# Fitting a minibinder to a Streptomyces methyltransferase

Exposed strand edges need hydrogen-bond partners, and nonpolar side chains need shelter from water, often right beside charged groups. This site, on an S-adenosyl-L-methionine-dependent methyltransferase from Streptomyces, posed both problems to a 65-residue minibinder. All structures and binding effects described here came from computation, and none was tested experimentally.

Target sequence: MRFFDLDLPDVVADKARRLEAMDTDTSHITLVAVDFGTADVAEVLAHAGHDAQQPTLFIAEHLVLFLEPGGVERLLAGVSSRAASGSALAITAEVHPAGLESGLVVSTVDDVMFSGAGPLHTIRSRDAWLALFQQNGWQIEDADEVTAVNHFELPVAGRSVQIQTQFITATA

Starting binder: MKKDYNIKFKNLKDFYEKLDEIIEELGLEFVEFVKEKFPNPKFDIVVHKQSLSFDELLELYEFYK

Modelled complex:
Amino acid sequence: MRFFDLDLPDVVADKARRLEAMDTDTSHITLVAVDFGTADVAEVLAHAGHDAQQPTLFIAEHLVLFLEPGGVERLLAGVSSRAASGSALAITAEVHPAGLESGLVVSTVDDVMFSGAGPLHTIRSRDAWLALFQQNGWQIEDADEVTAVNHFELPVAGRSVQIQTQFITATA
Amino acid sequence: MKKDYNIKFKNLKDFYEKLDEIIEELGLEFVEFVKEKFPNPKFDIVVHKQSLSFDELLELYEFYK
């Protein structure tokens, strides 16, 4: 079983040092330097030796919230292009309640938490997440609010609104 | 039990430091969630994990080895 760990170049360099210091077999681990804001993740994986014919579990913890909306679409499409039949995806995603505009939620996060433009770009309703996954060929199996910890309460349009991190799995 | 993180940040560095604390707590929950959903995968693994805890990442490396 092959393990591909994707992170920024400096983080990959630090992980490589830590793995070299270990007295265990790490030959199944490939460290891959990538910037998800600019890279073609499908091409990066191909060059790293990922086999698109092998069923793959794709894991993204606290990634999509930092990507521009176009970047999230590119990530999901790129991962889908590398997903053989029987592949799965597990992510964390930031979710706002139904009936709110995502743009207003993001601008409120900017104003309340960052006093201006902040680093969090992708927060969506549950239905918008479901649609985005389905549009990219992913079938949502579980979005478990009970496992997620609520992180933000914000005054959006004069109401207290709760933004949650949810754990989502999907299959190709 | 839910936590409320109504936190205002001084700058981007301060944001990442506080986010790392929150991510570390959620990172443990997420690793257990992934292991529970996929206890015996016949998969190759592609991962991006924001958590700074190397021990959590090693847990995934060993679990899916």

In the starting model, the binder's first strand paired with target His151, and its second ran between the target strands bearing Phe4 and Leu57. Its first helix lay across a largely nonpolar surface, while its second covered target Phe3, Leu19 and Met22. Each variant was built on the incumbent, the best design up to that point, and compared with it. All substitutions were in the binder.

## 1. Position 44

Asparagine went in place of Asp44, a second-strand residue that touched target Arg2 and Gln54 and hydrogen-bonded to the Arg2 backbone. With this substitution, the binder was predicted to grip the target about the same, and the incumbent stayed. Asn44 bonded to the backbone of target Asp51 and kept the strand pairing, suggesting that the charge was dispensable.

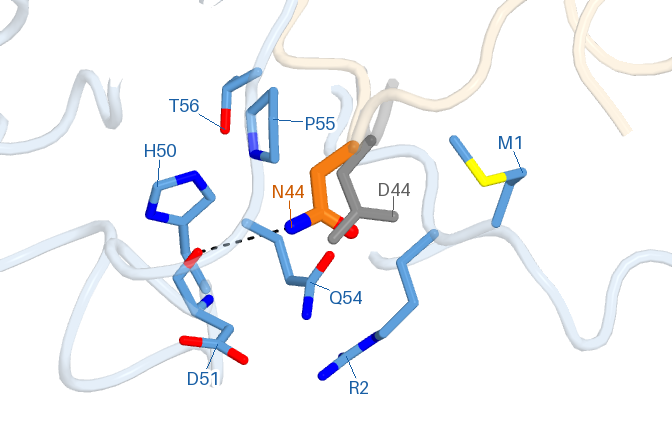
Asparagine in place of Asp44 near target Arg2, Asp51 and Gln54, with the old side chain gray, the new one orange and target residues blue. In every panel, a dashed line is a polar contact in that particular model; the discussion ignores those that don't recur across predictions.

## 2. Positions 9 and 50

Valine went in place of Phe9, which rested on target Met113, and isoleucine in place of Gln50, which touched target His62 and made a backbone bond with Glu61. The predicted binding outcome was a gain, and both substitutions were carried forward.

Val9 packed against target Phe152 and Leu154 and bonded through its backbone to Glu153, while Ile50 simply leaned on Glu61. The binder's first strand also gained backbone bonds to target Thr147 and Val149. A smaller, β-branched residue may have let that strand pair along more of its length, although neither substitution was tried alone.

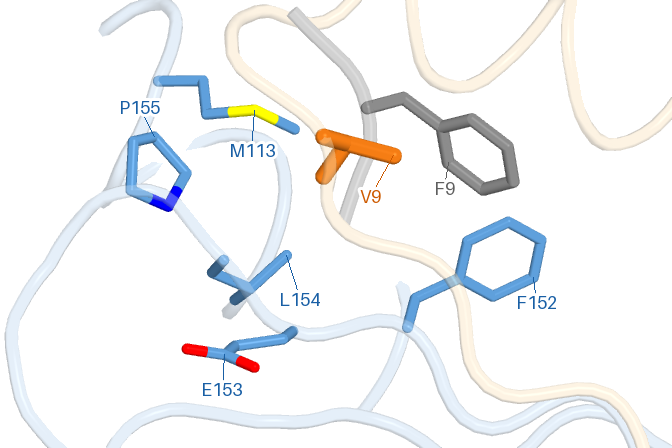
Valine in place of Phe9 near target Met113, Phe152 and Glu153, with the old binder laid onto the new pose.

## 3. Position 12

Lysine went in place of Leu12, a first-helix residue lying against target Phe114. Once the binder acquired it, the complex was expected to be more stable, and this variant became the incumbent.

Lys12 still lay against Phe114, now joined by binder Phe15, and binder Ile23 reached target Phe66. Lysine's hydrocarbon stem can cover a ring while its charged tip stays in water, which may have suited this spot.

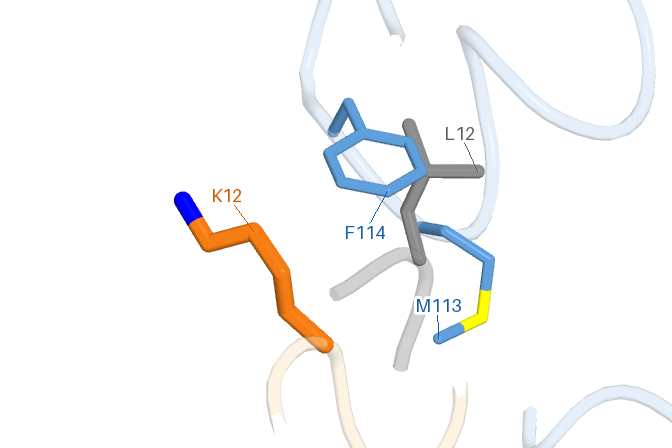
Lysine in place of Leu12 near target Met113 and Phe114, with the old binder laid onto the new pose.

## 4. Position 49

Serine went in place of Lys49, a loop residue hydrogen-bonded to the backbones of target Leu6, Glu61 and His62. Predicted binding was on par with the incumbent, which was retained. Ser49 bonded to Glu61, and binder His48 picked up a backbone bond to that same residue, perhaps compensating for those lost.

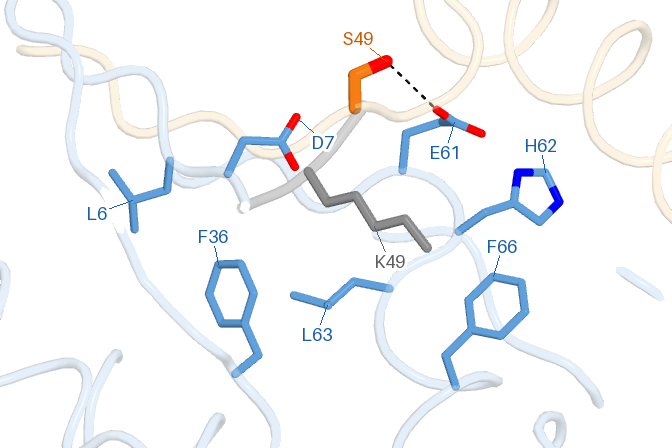
Serine in place of Lys49 near target Leu6, Glu61 and His62.

## 5. Position 43

Leucine went in place of Phe43, a loop residue nestled against target Pro55, Thr56 and Leu57. Taken on its own, it appeared binding-neutral in the model and was not adopted. Leu43 reached the same residues, so this patch apparently did not require an aromatic ring.

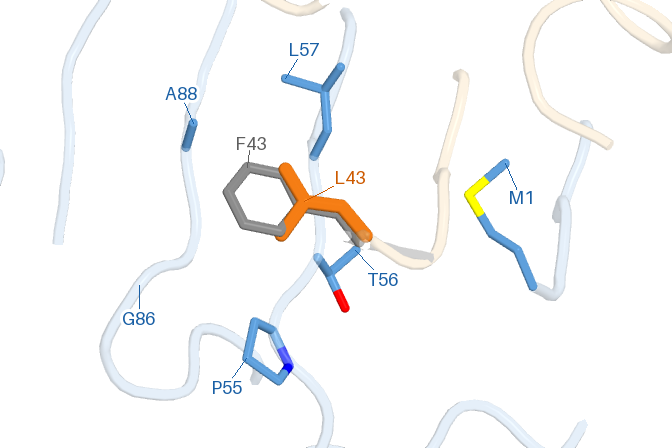
Leucine in place of Phe43 near target Pro55, Thr56 and Leu57.

## 6. Positions 43 and 52

Leucine in place of Phe43 returned, alongside methionine in place of Leu52, a loop residue without lasting target contact. With both, the binder was predicted to grip worse and was set aside.

Leu43 lost target Thr56, Met52 found no partner, and the first helix gave up contacts with target His62, Phe66 and Phe114. Since Leu43 alone had seemed neutral, suspicion fell on Met52 or the combination, though no direct contact explained how.

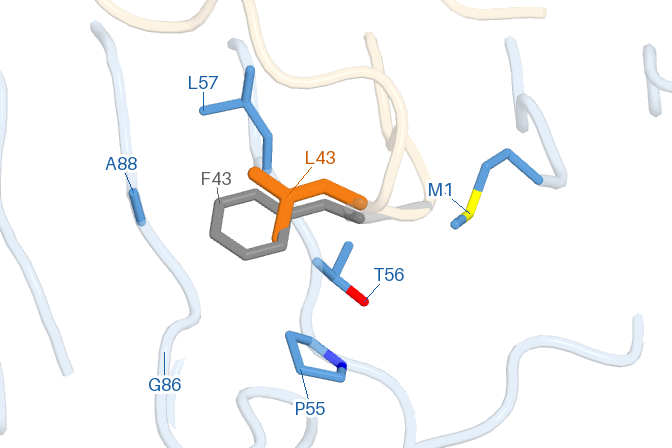
Leucine in place of Phe43 near target Pro55, Leu57 and Ala88.

## 7. Positions 47 and 60

Aspartate went in place of Val47, which sat against target Phe3 and Ile59 in the second strand. Tryptophan went in place of Leu60, a second-helix residue also touching Phe3. The computed outcome was a large loss, and the pair was discarded.

Asp47 kept the strand pairing but put a carboxylate among nonpolar groups, near the like charges of target Asp5 and Glu61. Poor solvation and repulsion were plausible costs, though Trp60, now reaching Ile59 as well, may have contributed by crowding.

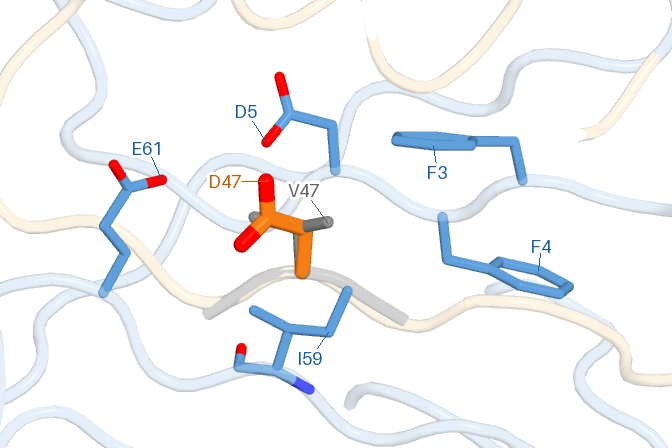
Aspartate in place of Val47 near target Phe3, Asp5, Ile59 and Glu61.

## 8. Positions 8 and 60

Tryptophan went in place of Lys8, which lay against target Glu153, and serine in place of Leu60, on target Phe3. The resulting complex was expected to be less stable, so the incumbent stood. Trp8 only grazed Glu153 and Pro155, and Ser60 scarcely reached Phe3. Removing a positive charge beside an acid, uncovering a ring, or both could have been responsible.

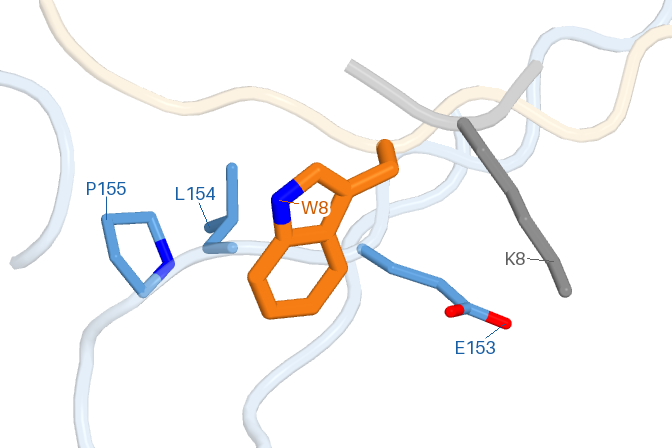
Tryptophan in place of Lys8 near target Glu153 and Pro155.

## 9. Positions 10 and 61

Isoleucine went in place of Lys10, which brushed target Pro155, and tryptophan in place of Tyr61. That second-helix tyrosine packed against target Phe3, Asp5, Leu19 and Ile29 and hydrogen-bonded to Asp5 and His28. Predicted binding was far weaker than the incumbent's, and neither was kept.

Ile10 made no steady contact, and Trp61 retained only Phe3 and Ile29. Losing tyrosine's combination of ring and hydroxyl seemed the likelier cause, but it was not isolated.

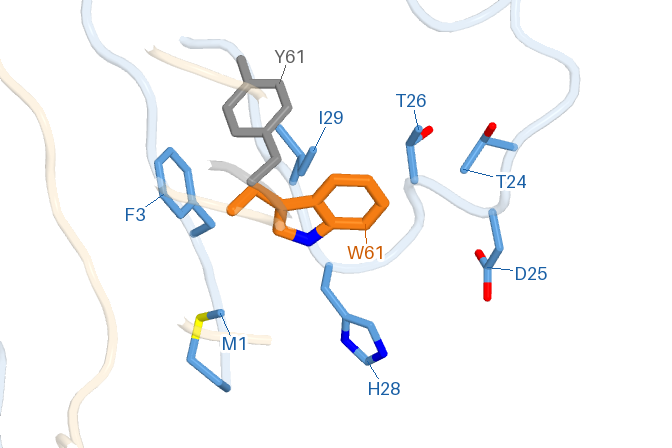
Tryptophan in place of Tyr61 near target Phe3, His28 and Ile29.

## 10. Position 7

Valine went in place of Ile7, a first-strand residue touching target Asn150 and Phe152. By itself it appeared neutral for modelled binding, leaving the incumbent unchanged. Val7 lost Asn150 but kept Phe152 and the backbone bonds to target His151 and Glu153, which probably mattered more.

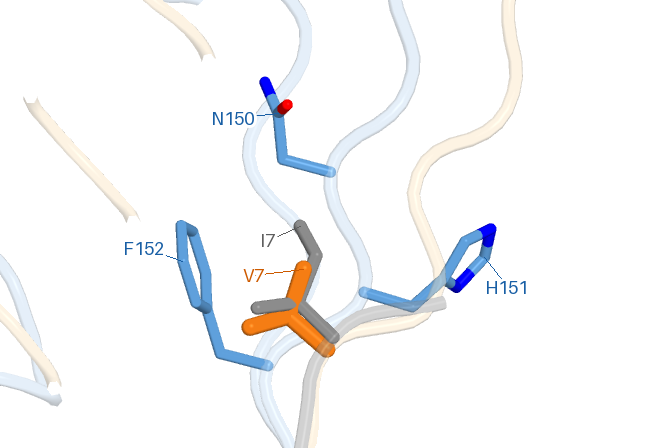
Valine in place of Ile7 near target Asn150, His151 and Phe152.

## 11. Positions 50 and 54

Valine went in place of Ile50, which skimmed target Asp7 and Glu61. Glutamine went in place of Phe54, whose ring lay on the target helix at Arg18, Leu19 and Met22. This binder was predicted to grip worse and was dropped.

Val50 made a backbone bond to Glu61, while Gln54 bonded to Arg18 and kept Met22 but lost Leu19. Exposed hydrogen bonds may have been poor compensation for aromatic packing, though the substitutions were not separated.

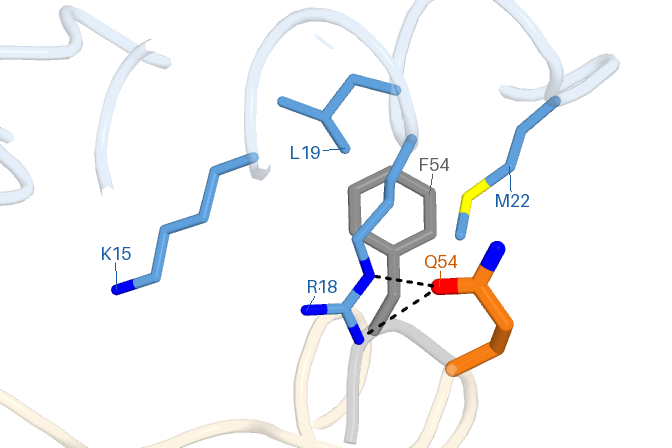
Glutamine in place of Phe54 near target Arg18, Leu19 and Met22.

## 12. Position 7

Leucine went in place of Ile7, the neighbor of target Asn150 and Phe152. Against the incumbent, the computed outcome was a wash, and isoleucine stayed. Like valine, leucine preserved the Phe152 contact and the strand pairing, suggesting that the exact aliphatic shape mattered little.

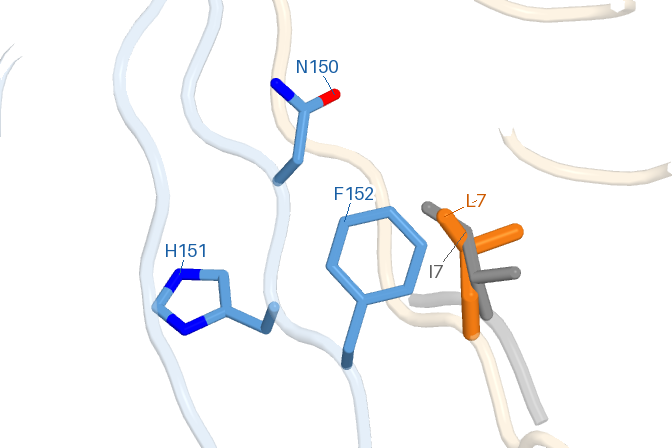
Leucine in place of Ile7 near target Asn150, His151 and Phe152.

## 13. Positions 11 and 47

Glutamine went in place of Asn11, which grazed target Met113, and threonine in place of Val47, against target Phe3 and Ile59. With both, the complex was expected to be much less stable, and they were rejected.

Gln11 had no lasting contact. Thr47 kept valine's packing and backbone bonds and added a hydrogen bond to target Asp5. As with aspartate, a polar group in this nonpolar slot may have cost more than it returned, although each came with a second substitution.

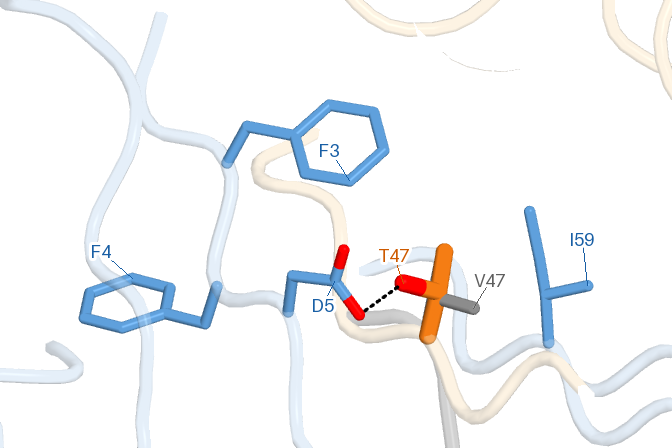
Threonine in place of Val47 near target Phe3, Asp5 and Ile59.

## 14. Positions 6 and 49

Serine went in place of Asn6, which brushed target His151, and methionine in place of Lys49, bonded to target Leu6, Glu61 and His62. The variant was predicted to bind more weakly than the incumbent and went no further.

Ser6 had no steady partner, while Met49 tucked in among target Leu6, Phe36, Ala60 and Val79. Meanwhile the first strand lost a backbone bond to target Val149 and packing on Ala148 and Asn150. That loosening may have outweighed the new burial, but which substitution caused it was unclear.

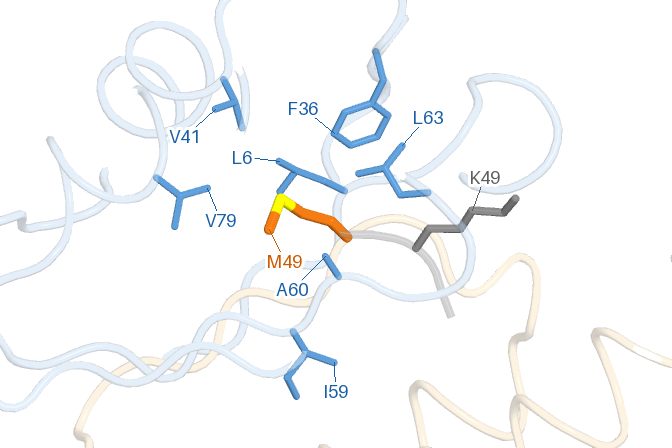
Methionine in place of Lys49 near target Leu6, Phe36, Ala60 and Val79.

## 15. Position 4

Isoleucine went in place of Asp4, a first-strand residue in faint contact with target Val149 and His151. Taken alone, it appeared to disfavor binding in the model and was not kept. Ile4 touched them just as lightly, so local contacts did not explain the result. Farther away, the first helix lost contacts with target His62, Phe66 and Ala148.

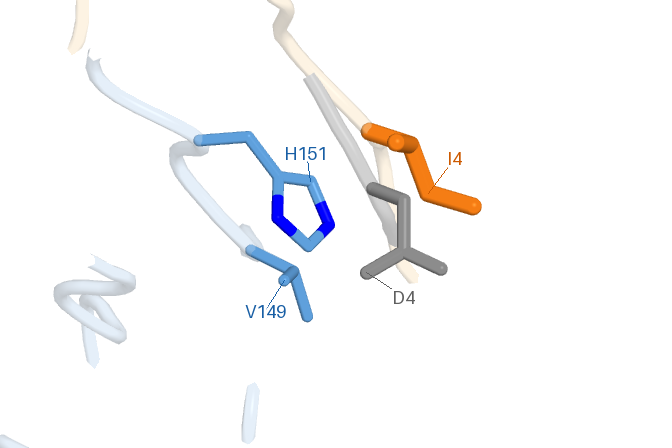
Isoleucine in place of Asp4 near target Val149 and His151.

## 16. Positions 49 and 65

Asparagine went in place of Lys49, with its bonds to the target backbone. Threonine went in place of the terminal Lys65, which touched target His28 and formed a salt bridge with Asp25. The binder was predicted to grip about the same, and the incumbent remained. Asn49 rested on target Glu61 and Thr65 bonded to His28, so neither lysine seemed essential.

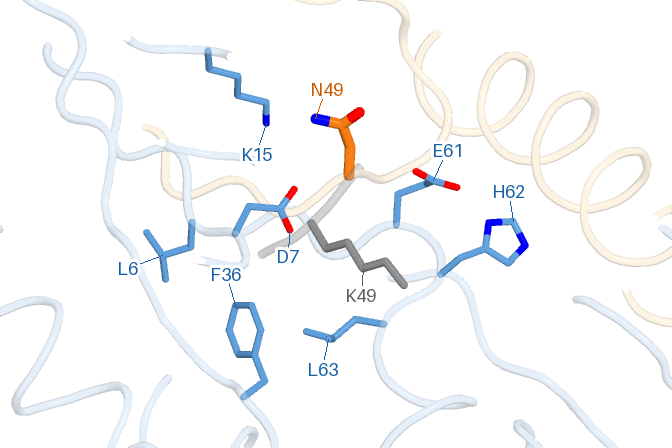
Asparagine in place of Lys49 near target Leu6, Glu61 and His62.

## 17. Positions 50 and 57

Asparagine went in place of Ile50, loosely beside target Asp7 and Glu61, and tyrosine in place of Leu57, which lay on target Lys15. The predicted outcome was a loss, and both were abandoned.

Asn50 touched target His62, and Tyr57 added a hydrogen bond to Lys15. However, binder Ile23 lost target Phe66 and binder Leu26 lost His62. Similar shifts accompanied neutral variants, so the contacts gave no clear explanation.

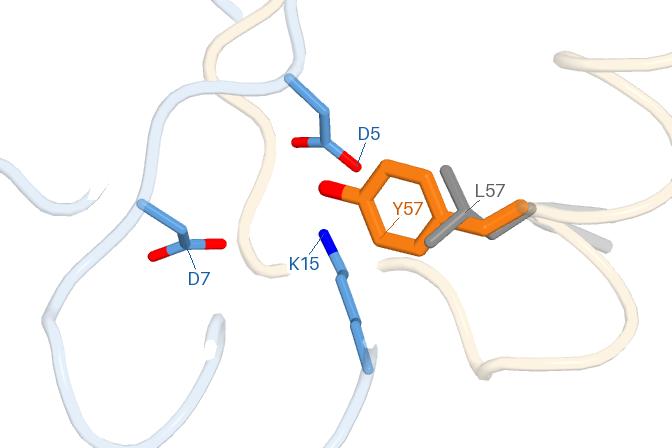
Tyrosine in place of Leu57 near target Asp5, Asp7 and Lys15.

## 18. Positions 16 and 22

Tryptophan went in place of Tyr16, on target Phe114 and Pro119, and leucine in place of Ile22, on target Asn150 and Phe152. With this first-helix pair, the complex was expected to be less stable, and the incumbent held.

Trp16 exchanged Phe114 for target Phe66, Leu22 lost steady contact, and binder Lys37 no longer packed on target Asp142. Either change in shape could have unseated the helix.

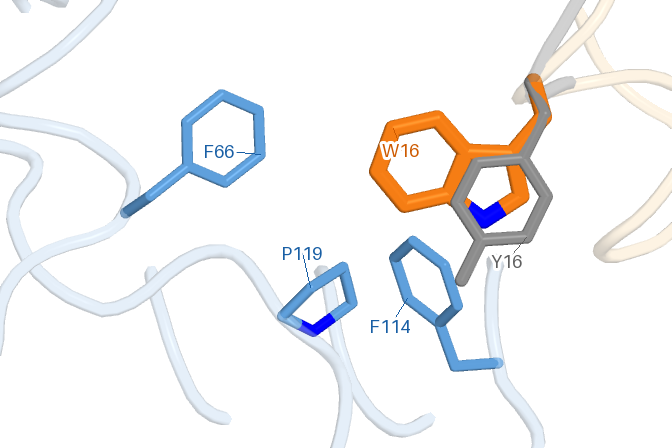
Tryptophan in place of Tyr16 near target Phe66, Phe114 and Pro119.

## 19. Position 26

Glutamate went in place of Leu26, a first-helix residue against target His62, Ala148 and Thr165. Predicted binding was on par with the incumbent, and leucine was retained. Glu26 hydrogen-bonded to target His62, Thr147, Asn150 and Thr165, while binder Lys3 lost its strand pairing. These polar neighbors apparently accommodated a carboxylate, without net benefit.

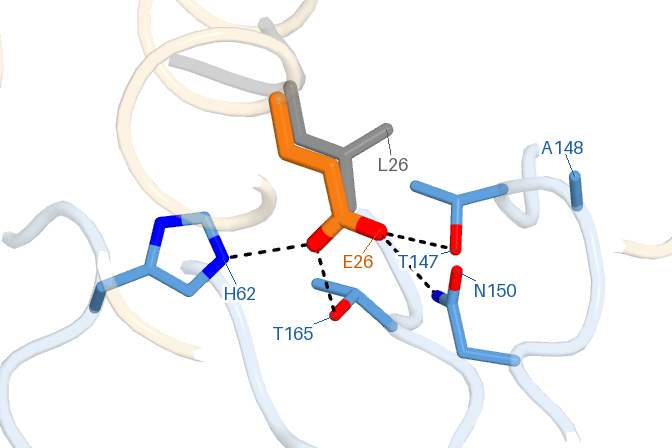
Glutamate in place of Leu26 near target His62, Thr147, Asn150 and Thr165.

## The final design

The best design was variant 3, carrying valine in place of Phe9, lysine in place of Leu12 and isoleucine in place of Gln50. It was predicted to bind far better than the starting binder, with a confidently modelled interface.

Final binder: MKKDYNIKVKNKKDFYEKLDEIIEELGLEFVEFVKEKFPNPKFDIVVHKISLSFDELLELYEFYK

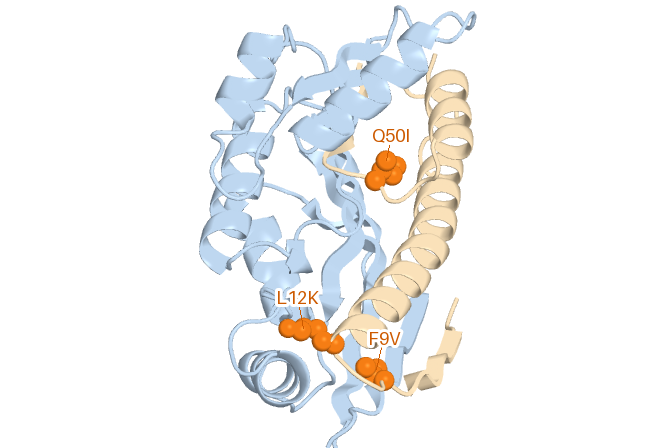
The final complex, with the target pale blue, the binder pale orange and side chains that differ from the start as orange spheres.

## What the target wanted

The predictions favored strand pairing at two sites: binder residues 3 to 9 along target Thr147 to Glu153, and binder residues 44 to 49 between the target's Phe4 and Leu57 strands. Valine at binder position 9 accompanied the longer pairing, and lysine suited position 12 beside target Phe114.

On the binder, they favored a small nonpolar residue at 47, tyrosine at 61, phenylalanine at 54 and leucine at 60, with Lys8, Tyr16 and Ile22 left intact, although this evidence came from paired substitutions. Binder Phe15, Phe30, Phe33, Ile45 and Val46 supplied extensive packing but were never varied.

Other binder positions were more forgiving: 7 accepted valine or leucine, 43 leucine, 44 asparagine, 49 small polar residues and 26 glutamate. The predictions argued against polar groups at 47, isoleucine at 4, and trading well-fitted nonpolar packing for extra bulk or an exposed hydrogen bond.